We begin with a nanobody of 124 residues, modelled against the enzyme peptide-methionine (R)-S-oxide reductase.

The target sequence: MVEKIEKSEEEWKQILSRDEFLVLRKKGTEPAFTGKYYDLKEKGTYLCAACGQELFSSEDKYDSGTGWPSFTKPISEDRVIRKVDNSYFMQRTEVLCSRCGSHLGHVFDDGPKPTGERFCMNSISLDFKKEE

The starting nanobody: QVQLVESGGGLVQPGGSLRLSCAASGFTVEDYDMAWFRQAPGKEREGVSWLSALFDRATYVDSVKDRFTISRHNANNTVYLQMNMLKPEDTAIYYCAAYDYRLGGPGSYPEYYWGQGTQVTVSS

The predicted pose of the binder on its target:
């Protein structure tokens, strides 16, 4: 079971950079093709930028052509929360960090085999820990 | 209805400069992610520069960094691309693009509104 972190939004605002706060806590979206990680090919682990929880492995990352970093699955299903998102007259499945509740991005069912899923994440929601 | 009209393209010598304009109507450029894309003959359309509404910040691909500057002028609802130190490799049709960042989220390809394009030719 993932141990939760609970902080007020004011506490998060003091800890996170402005851009991080706007994306992770206020559900903003970075423009496609502008983030640090959409074309990164190094081996390693992607962490929640707010709380440091390990979320995705580079081994599950692929080039989706969307301009956002994309993964076929999280490291474990208990690392993320899936939530229906009806914002902007669209129905999507939002993906949150299970530890701190921060907004990461969305998951879609158009991904490659074997999972068929595409976790499409904001680079700003992630930190990268290079292997070795 | 959203419309984007590019202008300012032309023929220029290597090392020269051009300033592209993108006049927008039907929305306020301050409220949208604005971008410039280009398409060279025989190549796919590629992003060049972005101006994020959320972050109020410009981003560039490496090949044009320090040579191109994206900006907007809110009073005339226009976005510019100042292109300096032009190279033959910059020859392309340049397109202005707009996306309402409030509609977006990672994972949906943004439905960009597109201009008609303006030709930039850098003679060798």
């Amino acid at each position: 079971m993932v141990e939760k972190i609970e902080k007020s939004e004011e506490e998060w605002k003091q800890i996170l950079s402005r851009d991080e706060f706007l994306v992770l806590r206020k559900k903003g979206t970075e423009p496609a093709f502008t983030g640090k990680y959409y074309d990164l090919k190094e081996k390693g682990t992607y962490l929640c930028a707010a709380c440091g929880q390990e979320l995705f492995s580079s081994e599950d990352k692929y080039d989706s052509g969307t301009g956002w970093p994309s993964f076929t699955k999280p490291i474990s299903e208990d690392r993320v929360i899936r939530k229906v998102d009806n914002s902007y007259f669209m129905q999507r499945t939002e993906v949150l960090c299970s530890r701190c509740g921060s907004h990461l991005g969305h998951v879609f069912d158009d991904g490659p085999k074997p999972t068929g899923e595409r976790f499409c994440m904001n680079s700003i929601s992630l930190d990268f820990k290079k292997e070795e | 209805q959203v419309q984007l009209v590019e202008s300012g393209g032309g023929l220029v010598q290597p090392g020269g400069s051009l300033r592209l304009s993108c006049a927008a109507s039907g929305f306020t450029v301050e409220d949208y992610d604005m971008a410039w894309f280009r398409q060279a003959p025989g190549k796919e359309r590629e992003g060049v520069s972005w101006l994020s509404a959320l972050f109020d910040r410009a981003t560039y691909v490496d090949s044009v960094k320090d040579r191109f500057t994206i900006s907007r002028h809110n009073a005339n609802n226009t976005v510019y691309l100042q292109m300096n130190m032009l190279k033959p490799e910059d020859t392309a049709i340049y397109y202005c693009a707009a996306y309402d960042y409030r509609l977006g989220g990672p994972g949906s390809y943004p439905e960009y509104y597109w201009g008609q394009g303006t030709q930039v030719t850098v003679s060798s």

Residues are numbered sequentially along each chain, without an antibody numbering scheme. Every structure and outcome here is a computer prediction, and real binding may differ.

The nanobody sits on the target mainly through CDR2 and CDR3. In CDR2, Trp50 and Thr59 rest on target Thr34, Ser52 on Pro31, and Leu54 on Leu22 and Gly28. The binder's Phe55 lies across target Asp19, Val23, Glu30, Pro31 and Ile124, while its Arg57 forms a salt bridge with Asp19.

In CDR3, Pro106 nestles among target Thr29, Trp68, Gly105, Cys120, Met121 and Asn122, and its backbone hydrogen-bonds to His106. The backbone of binder Gly107 bonds to target Arg118, and binder Arg102 and Pro110 lean on Tyr88 and Trp68, respectively. This design is our first baseline, the best so far against which a mutant is compared.

## Mutant 1: L103R

L103R is expected to leave affinity about the same. In CDR3, Leu103 only grazes target Tyr88, Met90 and Arg92, whereas the longer arginine settles against Tyr88. That contact brings no clear gain, so we keep leucine.

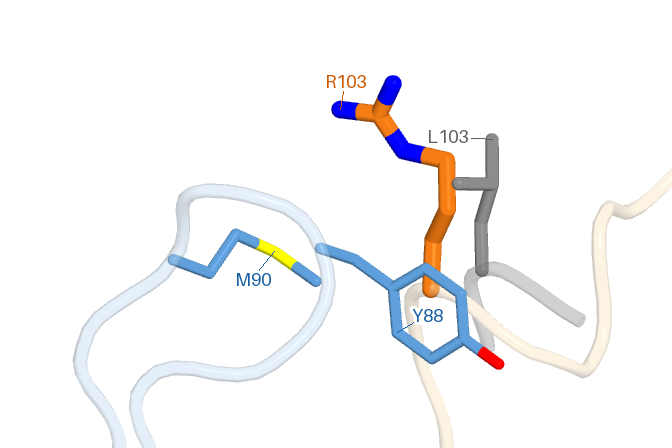
L103R beside target Tyr88 and Met90, with the old side chain in gray, the new one in orange and target residues in blue. Each close-up shows one of several predicted models, with close polar atoms joined by dashes; the description keeps to bonds found in a majority of the models.

## Mutant 2: G107L

With G107L, too, expected affinity is essentially unchanged. The CDR3 leucine merely brushes target Phe108 and Arg118, and glycine's backbone hydrogen bond to Arg118 disappears. Next door, binder Pro106 loses its bond to His106 and its contact with Asn122. The contacts do not explain why these losses cost so little. The baseline stays.

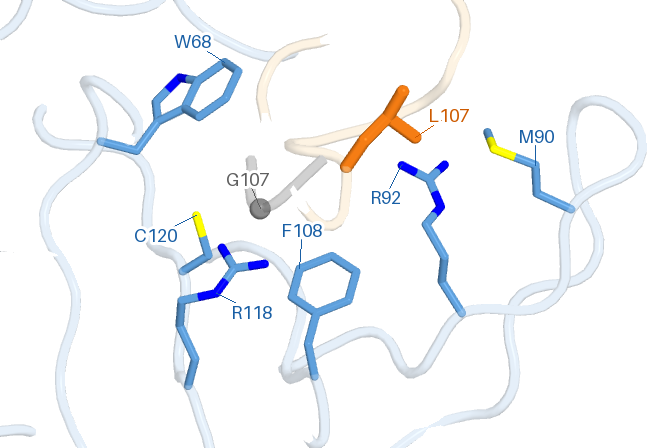
G107L among target Trp68, Met90, Arg92, Phe108, Arg118 and Cys120.

## Mutant 3: R57K+G105M

Together, R57K+G105M are expected to enhance affinity. In CDR2, Lys57 keeps the salt bridge to target Asp19 and also packs against it. In CDR3, where glycine made only glancing contact, Met105 reaches into a pocket formed by target Thr29, Trp68, Gly105, Phe108, Cys120, Met121 and Asn122, and its backbone bonds to Arg92.

Elsewhere, binder Trp50 gains a hydrogen bond to the backbone of target Ala32, Phe55 lets go of Ile124, and Pro106 loses Thr29 and its bond to His106. A flexible, nonpolar methionine plausibly suits this pocket, but this mutant cannot divide the credit between the replacements. Both enter the baseline.

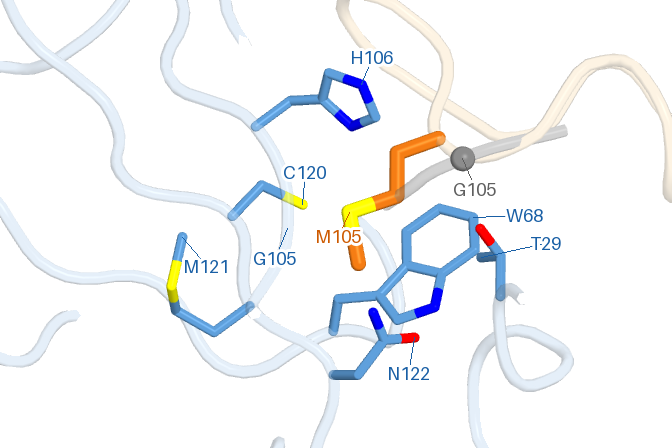
G105M with target Thr29, Trp68, Gly105, His106, Cys120, Met121 and Asn122.

## Mutant 4: Y109H

Y109H is also expected to enhance affinity. Neither tyrosine nor histidine holds a steady contact with the target from this CDR3 position, so the contacts leave the gain unexplained. The smaller ring may affect how the loop sits. His109 is carried forward.

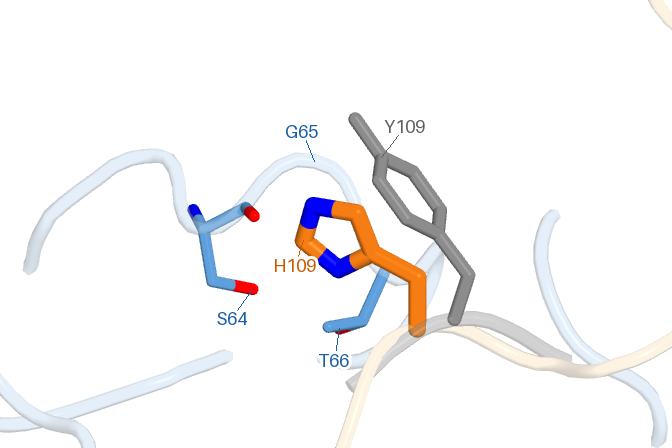
Y109H near target Ser64, Gly65 and Thr66.

## Mutant 5: K57R

Restoring arginine with K57R is expected to reduce affinity. Both residues form the salt bridge to target Asp19, and binder Phe55 even regains Ile124, so the contacts offer no clear reason. Still, this isolates one half of the earlier pair: in this background the prediction prefers lysine, and we keep it.

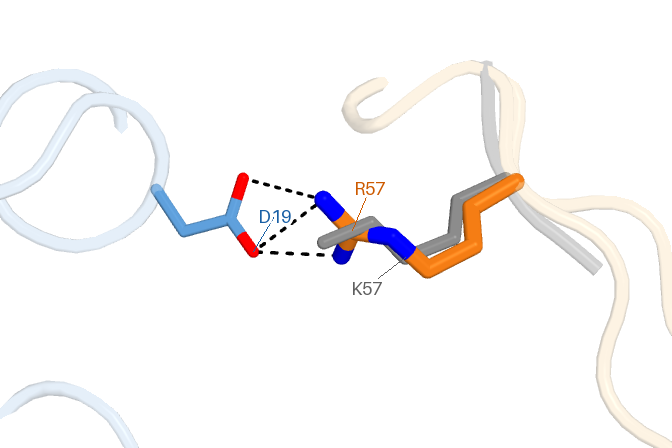
K57R next to target Asp19.

## Mutant 6: D33V

D33V is expected to reduce affinity sharply. In the baseline, Asp33 of CDR1 packs against target Pro31. With valine, the model finds no reliable way to place the nanobody. A nonpolar side chain might seem a natural partner for proline, so aspartate probably supplies something beyond packing. It stays.

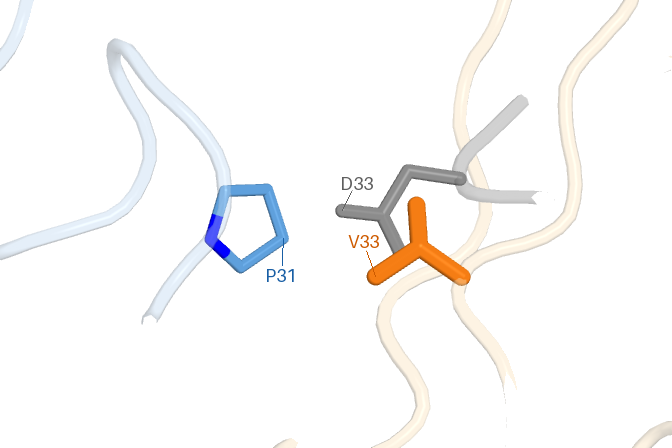
D33V beside target Pro31.

## Mutant 7: D33G+G107L

For D33G+G107L, expected affinity falls steeply. Glycine removes the side chain that touches target Pro31, leucine replaces the residue that bonds to Arg118, and no trustworthy complex emerges. G107L alone was neutral in the starting design, which casts suspicion on D33G, although the pair does not prove it. Neither is kept.

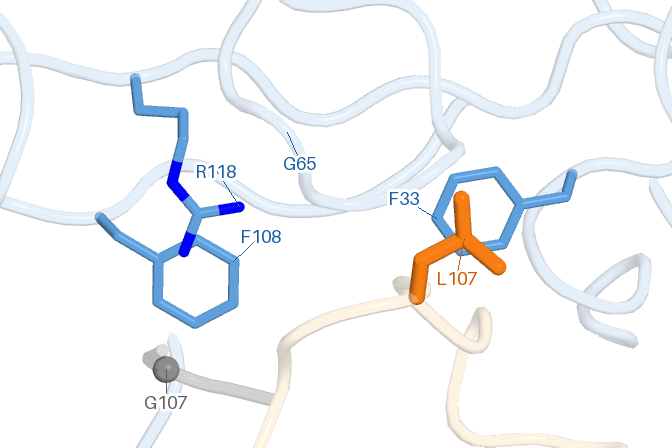
G107L laid onto the baseline's pose, with target Phe33, Gly65, Phe108 and Arg118.

## Mutant 8: L54R

A large reduction in affinity is expected from L54R. Leu54 in CDR2 rests against target Leu22 and Gly28, while the arginine mutant has no dependable placement. This small nonpolar patch probably accommodates a long, charged side chain poorly. Leucine remains.

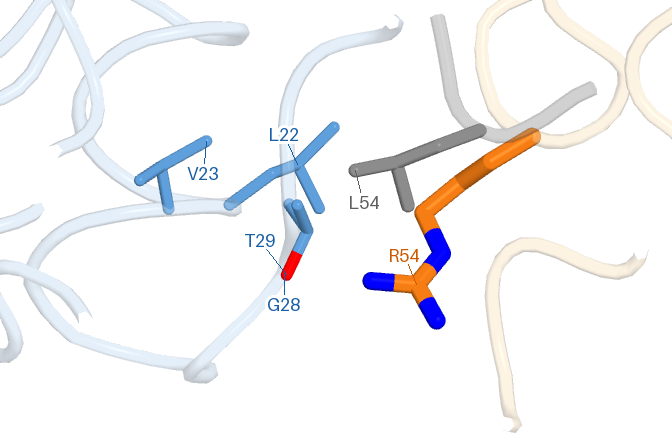
L54R superimposed on the baseline's pose, with target Leu22, Val23, Gly28 and Thr29.

## Mutant 9: S52A

S52A, small as it is, is expected to reduce affinity greatly. Ser52 in CDR2 lies against target Pro31, and without its hydroxyl the model cannot settle on a binding arrangement. The hydroxyl may help shape CDR2, though the target contacts do not show this. We keep serine.

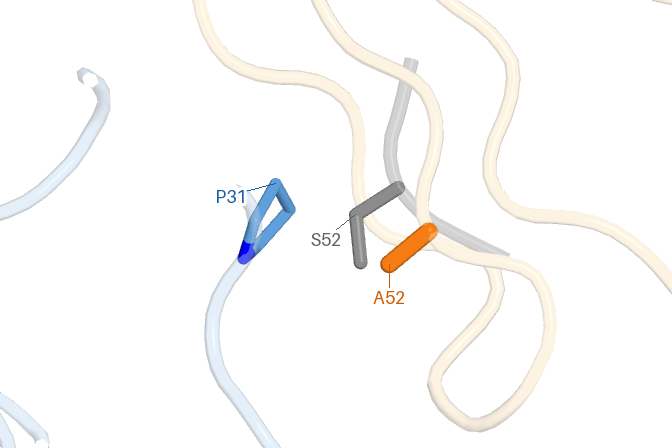
S52A beside target Pro31.

## Mutant 10: D33N

D33N is expected to cut affinity heavily. Asparagine is nearly the same size as the aspartate that touches target Pro31, but it is uncharged, and the placement again becomes uncertain. This suggests that the carboxylate itself matters, through its charge or its hydrogen bonding. The baseline is unchanged.

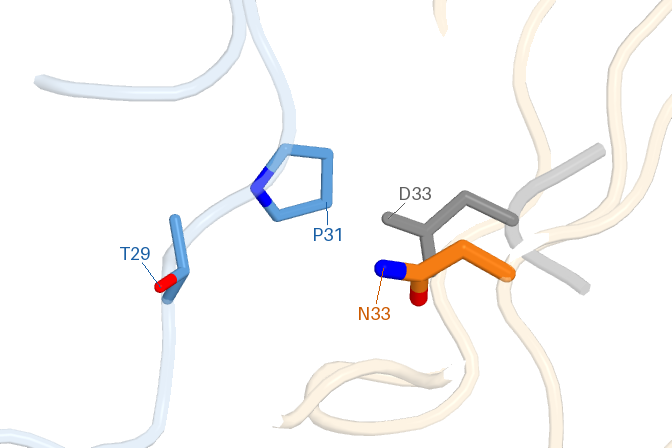
D33N with target Thr29 and Pro31.

## Mutant 11: G107R

G107R is expected to enhance affinity. Arginine preserves the backbone hydrogen bond to target Arg118, and adds packing on Phe108 and a salt bridge to Asp109. Its long stem can lie against the aromatic ring while its charged tip meets the acid, a likely advantage over both glycine and leucine. Arg107 joins the baseline.

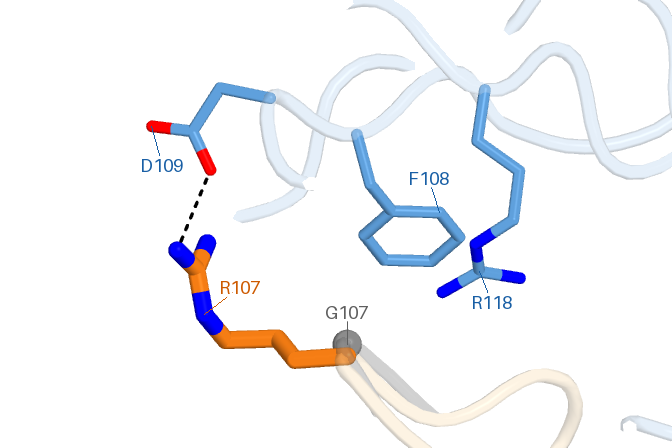
G107R with target Phe108, Asp109 and Arg118.

## Mutant 12: D33Y

With D33Y, we expect a major reduction in affinity. Aromatic rings often stack well on proline, yet putting tyrosine in place of the aspartate at target Pro31 yields no credible complex. Its bulk may hurt, but the missing carboxylate is what all the replacements here share. Asp33 stays.

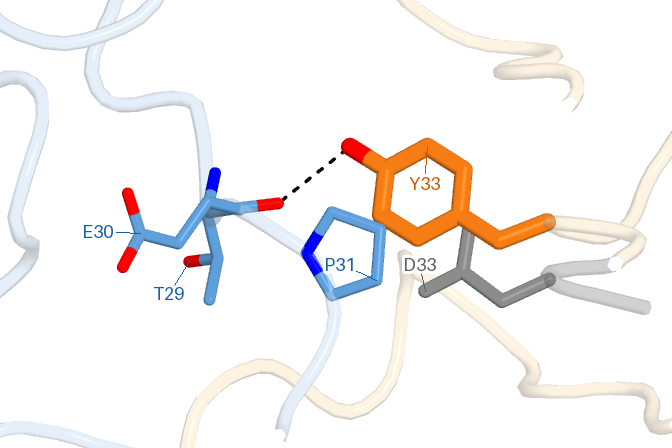
D33Y near target Thr29, Glu30 and Pro31.

## Mutant 13: W50N

W50N is expected to reduce affinity. In the current baseline, Trp50 of CDR2 covers target Phe33 and Thr34. Asparagine keeps Thr34 and touches Pro31, but loses Phe33. A small polar amide is probably a poor substitute for a broad ring beside phenylalanine, and tryptophan is retained.

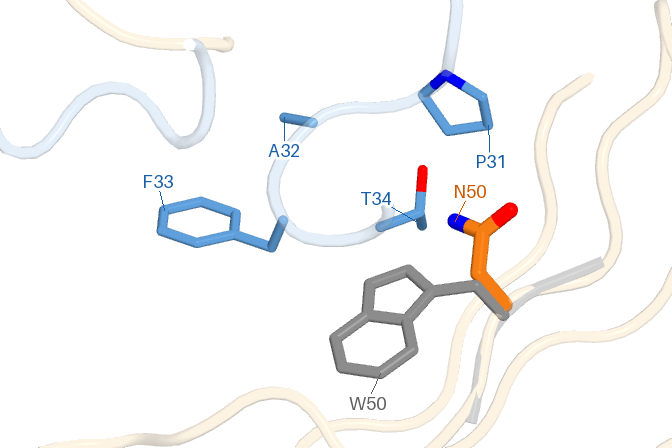
W50N with target Pro31, Ala32, Phe33 and Thr34.

## Mutant 14: M105V

Expected affinity drops markedly with M105V. Valine keeps the backbone bond to target Arg92, still touches Trp68, Phe108 and Cys120, and picks up His106. However, it loses target Thr29, Gly105, Met121 and Asn122. The short, branched side chain apparently cannot fill the pocket, so methionine stays.

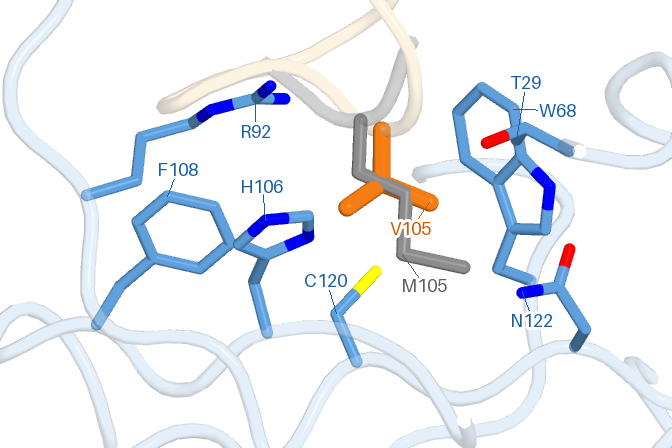
M105V among target Thr29, Trp68, Arg92, His106, Phe108, Cys120 and Asn122.

## Mutant 15: M105P

M105P is likewise expected to reduce affinity greatly. Proline touches target Thr29, Trp68, Phe108 and Cys120, but loses the backbone bond to Arg92. Like valine, it misses target Gly105, Met121 and Asn122. Since valine keeps that bond and still fares poorly, limited reach is the likelier common cause. The baseline keeps Met105.

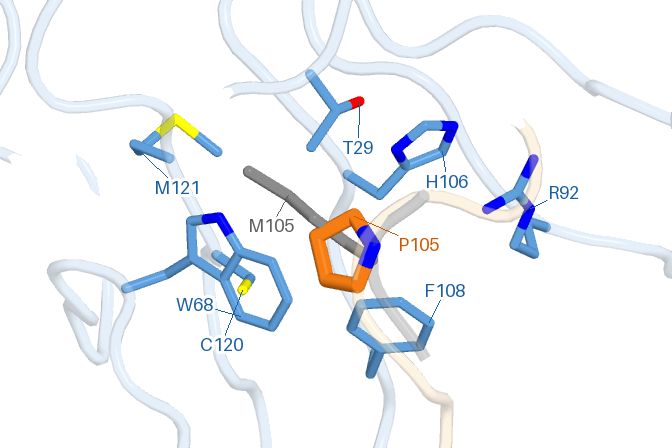
M105P among target Thr29, Trp68, Arg92, His106, Phe108, Cys120 and Met121.

## Mutant 16: K57R+L103R

The combination K57R+L103R is expected to reduce affinity. Binder Arg57 maintains the salt bridge to target Asp19. Binder Arg103 keeps the backbone bond that Leu103 now makes to target Arg92, but trades Met90 for Tyr88. In earlier backgrounds, K57R alone was unfavorable and L103R neutral, so position 57 may account for the decline. Neither replacement is adopted.

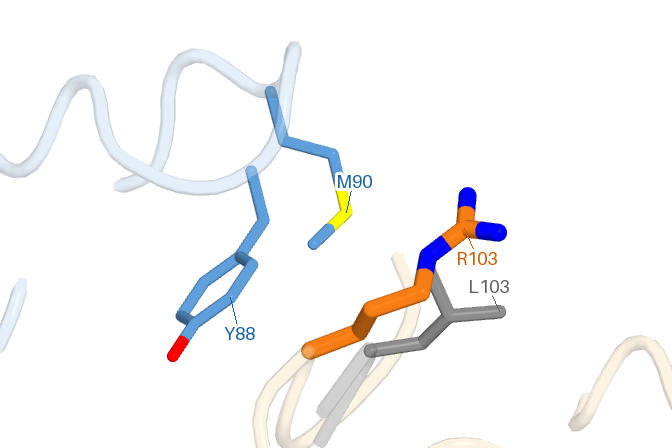
L103R with target Tyr88 and Met90.

## Mutant 17: F55R

F55R is expected to reduce affinity severely. Phe55 in CDR2 spreads across target Asp19, Val23, Glu30 and Pro31. The acids might look inviting for arginine, yet the model gives this mutant no reliable position on the target. The patch seems to need a flat, nonpolar ring more than a complementary charge, and we keep phenylalanine.

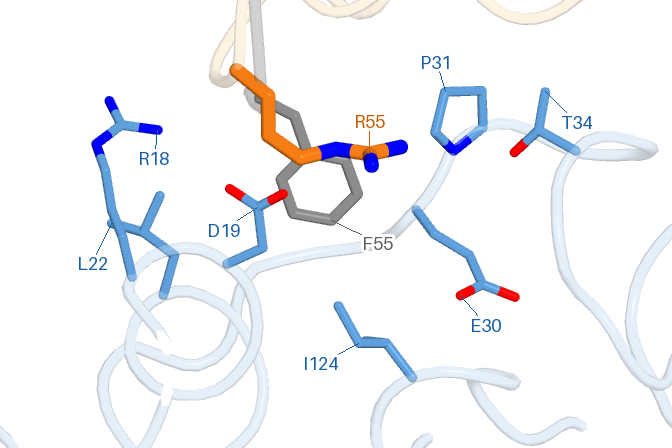
F55R laid onto the baseline's pose, with target Arg18, Asp19, Leu22, Glu30, Pro31, Thr34 and Ile124.

## The resulting design

The best design overall is mutant 11, which carries R57K+G105M+Y109H+G107R.

Its sequence: QVQLVESGGGLVQPGGSLRLSCAASGFTVEDYDMAWFRQAPGKEREGVSWLSALFDKATYVDSVKDRFTISRHNANNTVYLQMNMLKPEDTAIYYCAAYDYRLGMPRSHPEYYWGQGTQVTVSS

Its expected affinity is far higher than that of the starting nanobody, although the modelled interface is only moderately certain. In this complex, binder His109 touches target Gly65 and hydrogen-bonds to its backbone, a contact that was not steady when histidine first appeared.

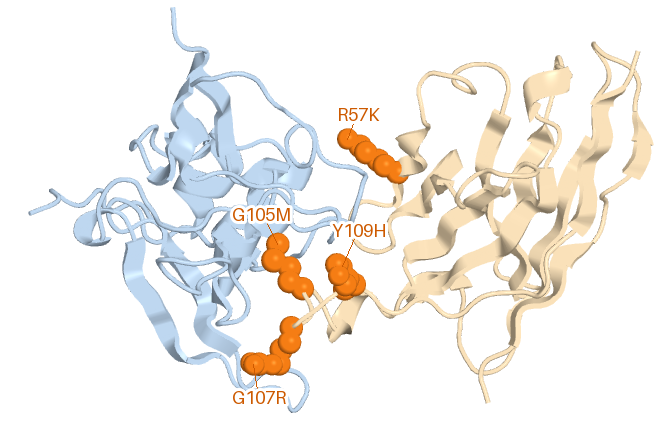
The whole final complex, with the target in pale blue, the binder in pale orange and the side chains that differ from the start as orange spheres.

## What the target wants

In CDR3, the predictions favor a long, flexible, nonpolar side chain at binder position 105, with methionine filling the pocket around target Trp68, Cys120 and Met121. They favor arginine at 107, lying on target Phe108 and pairing with Asp109, and histidine over tyrosine at 109. Backbone hydrogen bonds to target Arg92 and Arg118 accompany these side chains, while position 103 appears more tolerant.

In CDR1 and CDR2, they favor Asp33 and Ser52 against target Pro31, a broad aromatic at 50 over target Phe33 and Thr34, and nonpolar Leu54 and Phe55 along the stretch from Asp19 to Pro31. Lysine is the preferred partner for target Asp19 at binder position 57.

The predictions argue against shortening Met105, shrinking Trp50 to a polar residue, or putting arginine at 54 or 55. Even subtle changes near target Pro31, such as removing the charge of binder Asp33 or the hydroxyl of Ser52, are best avoided.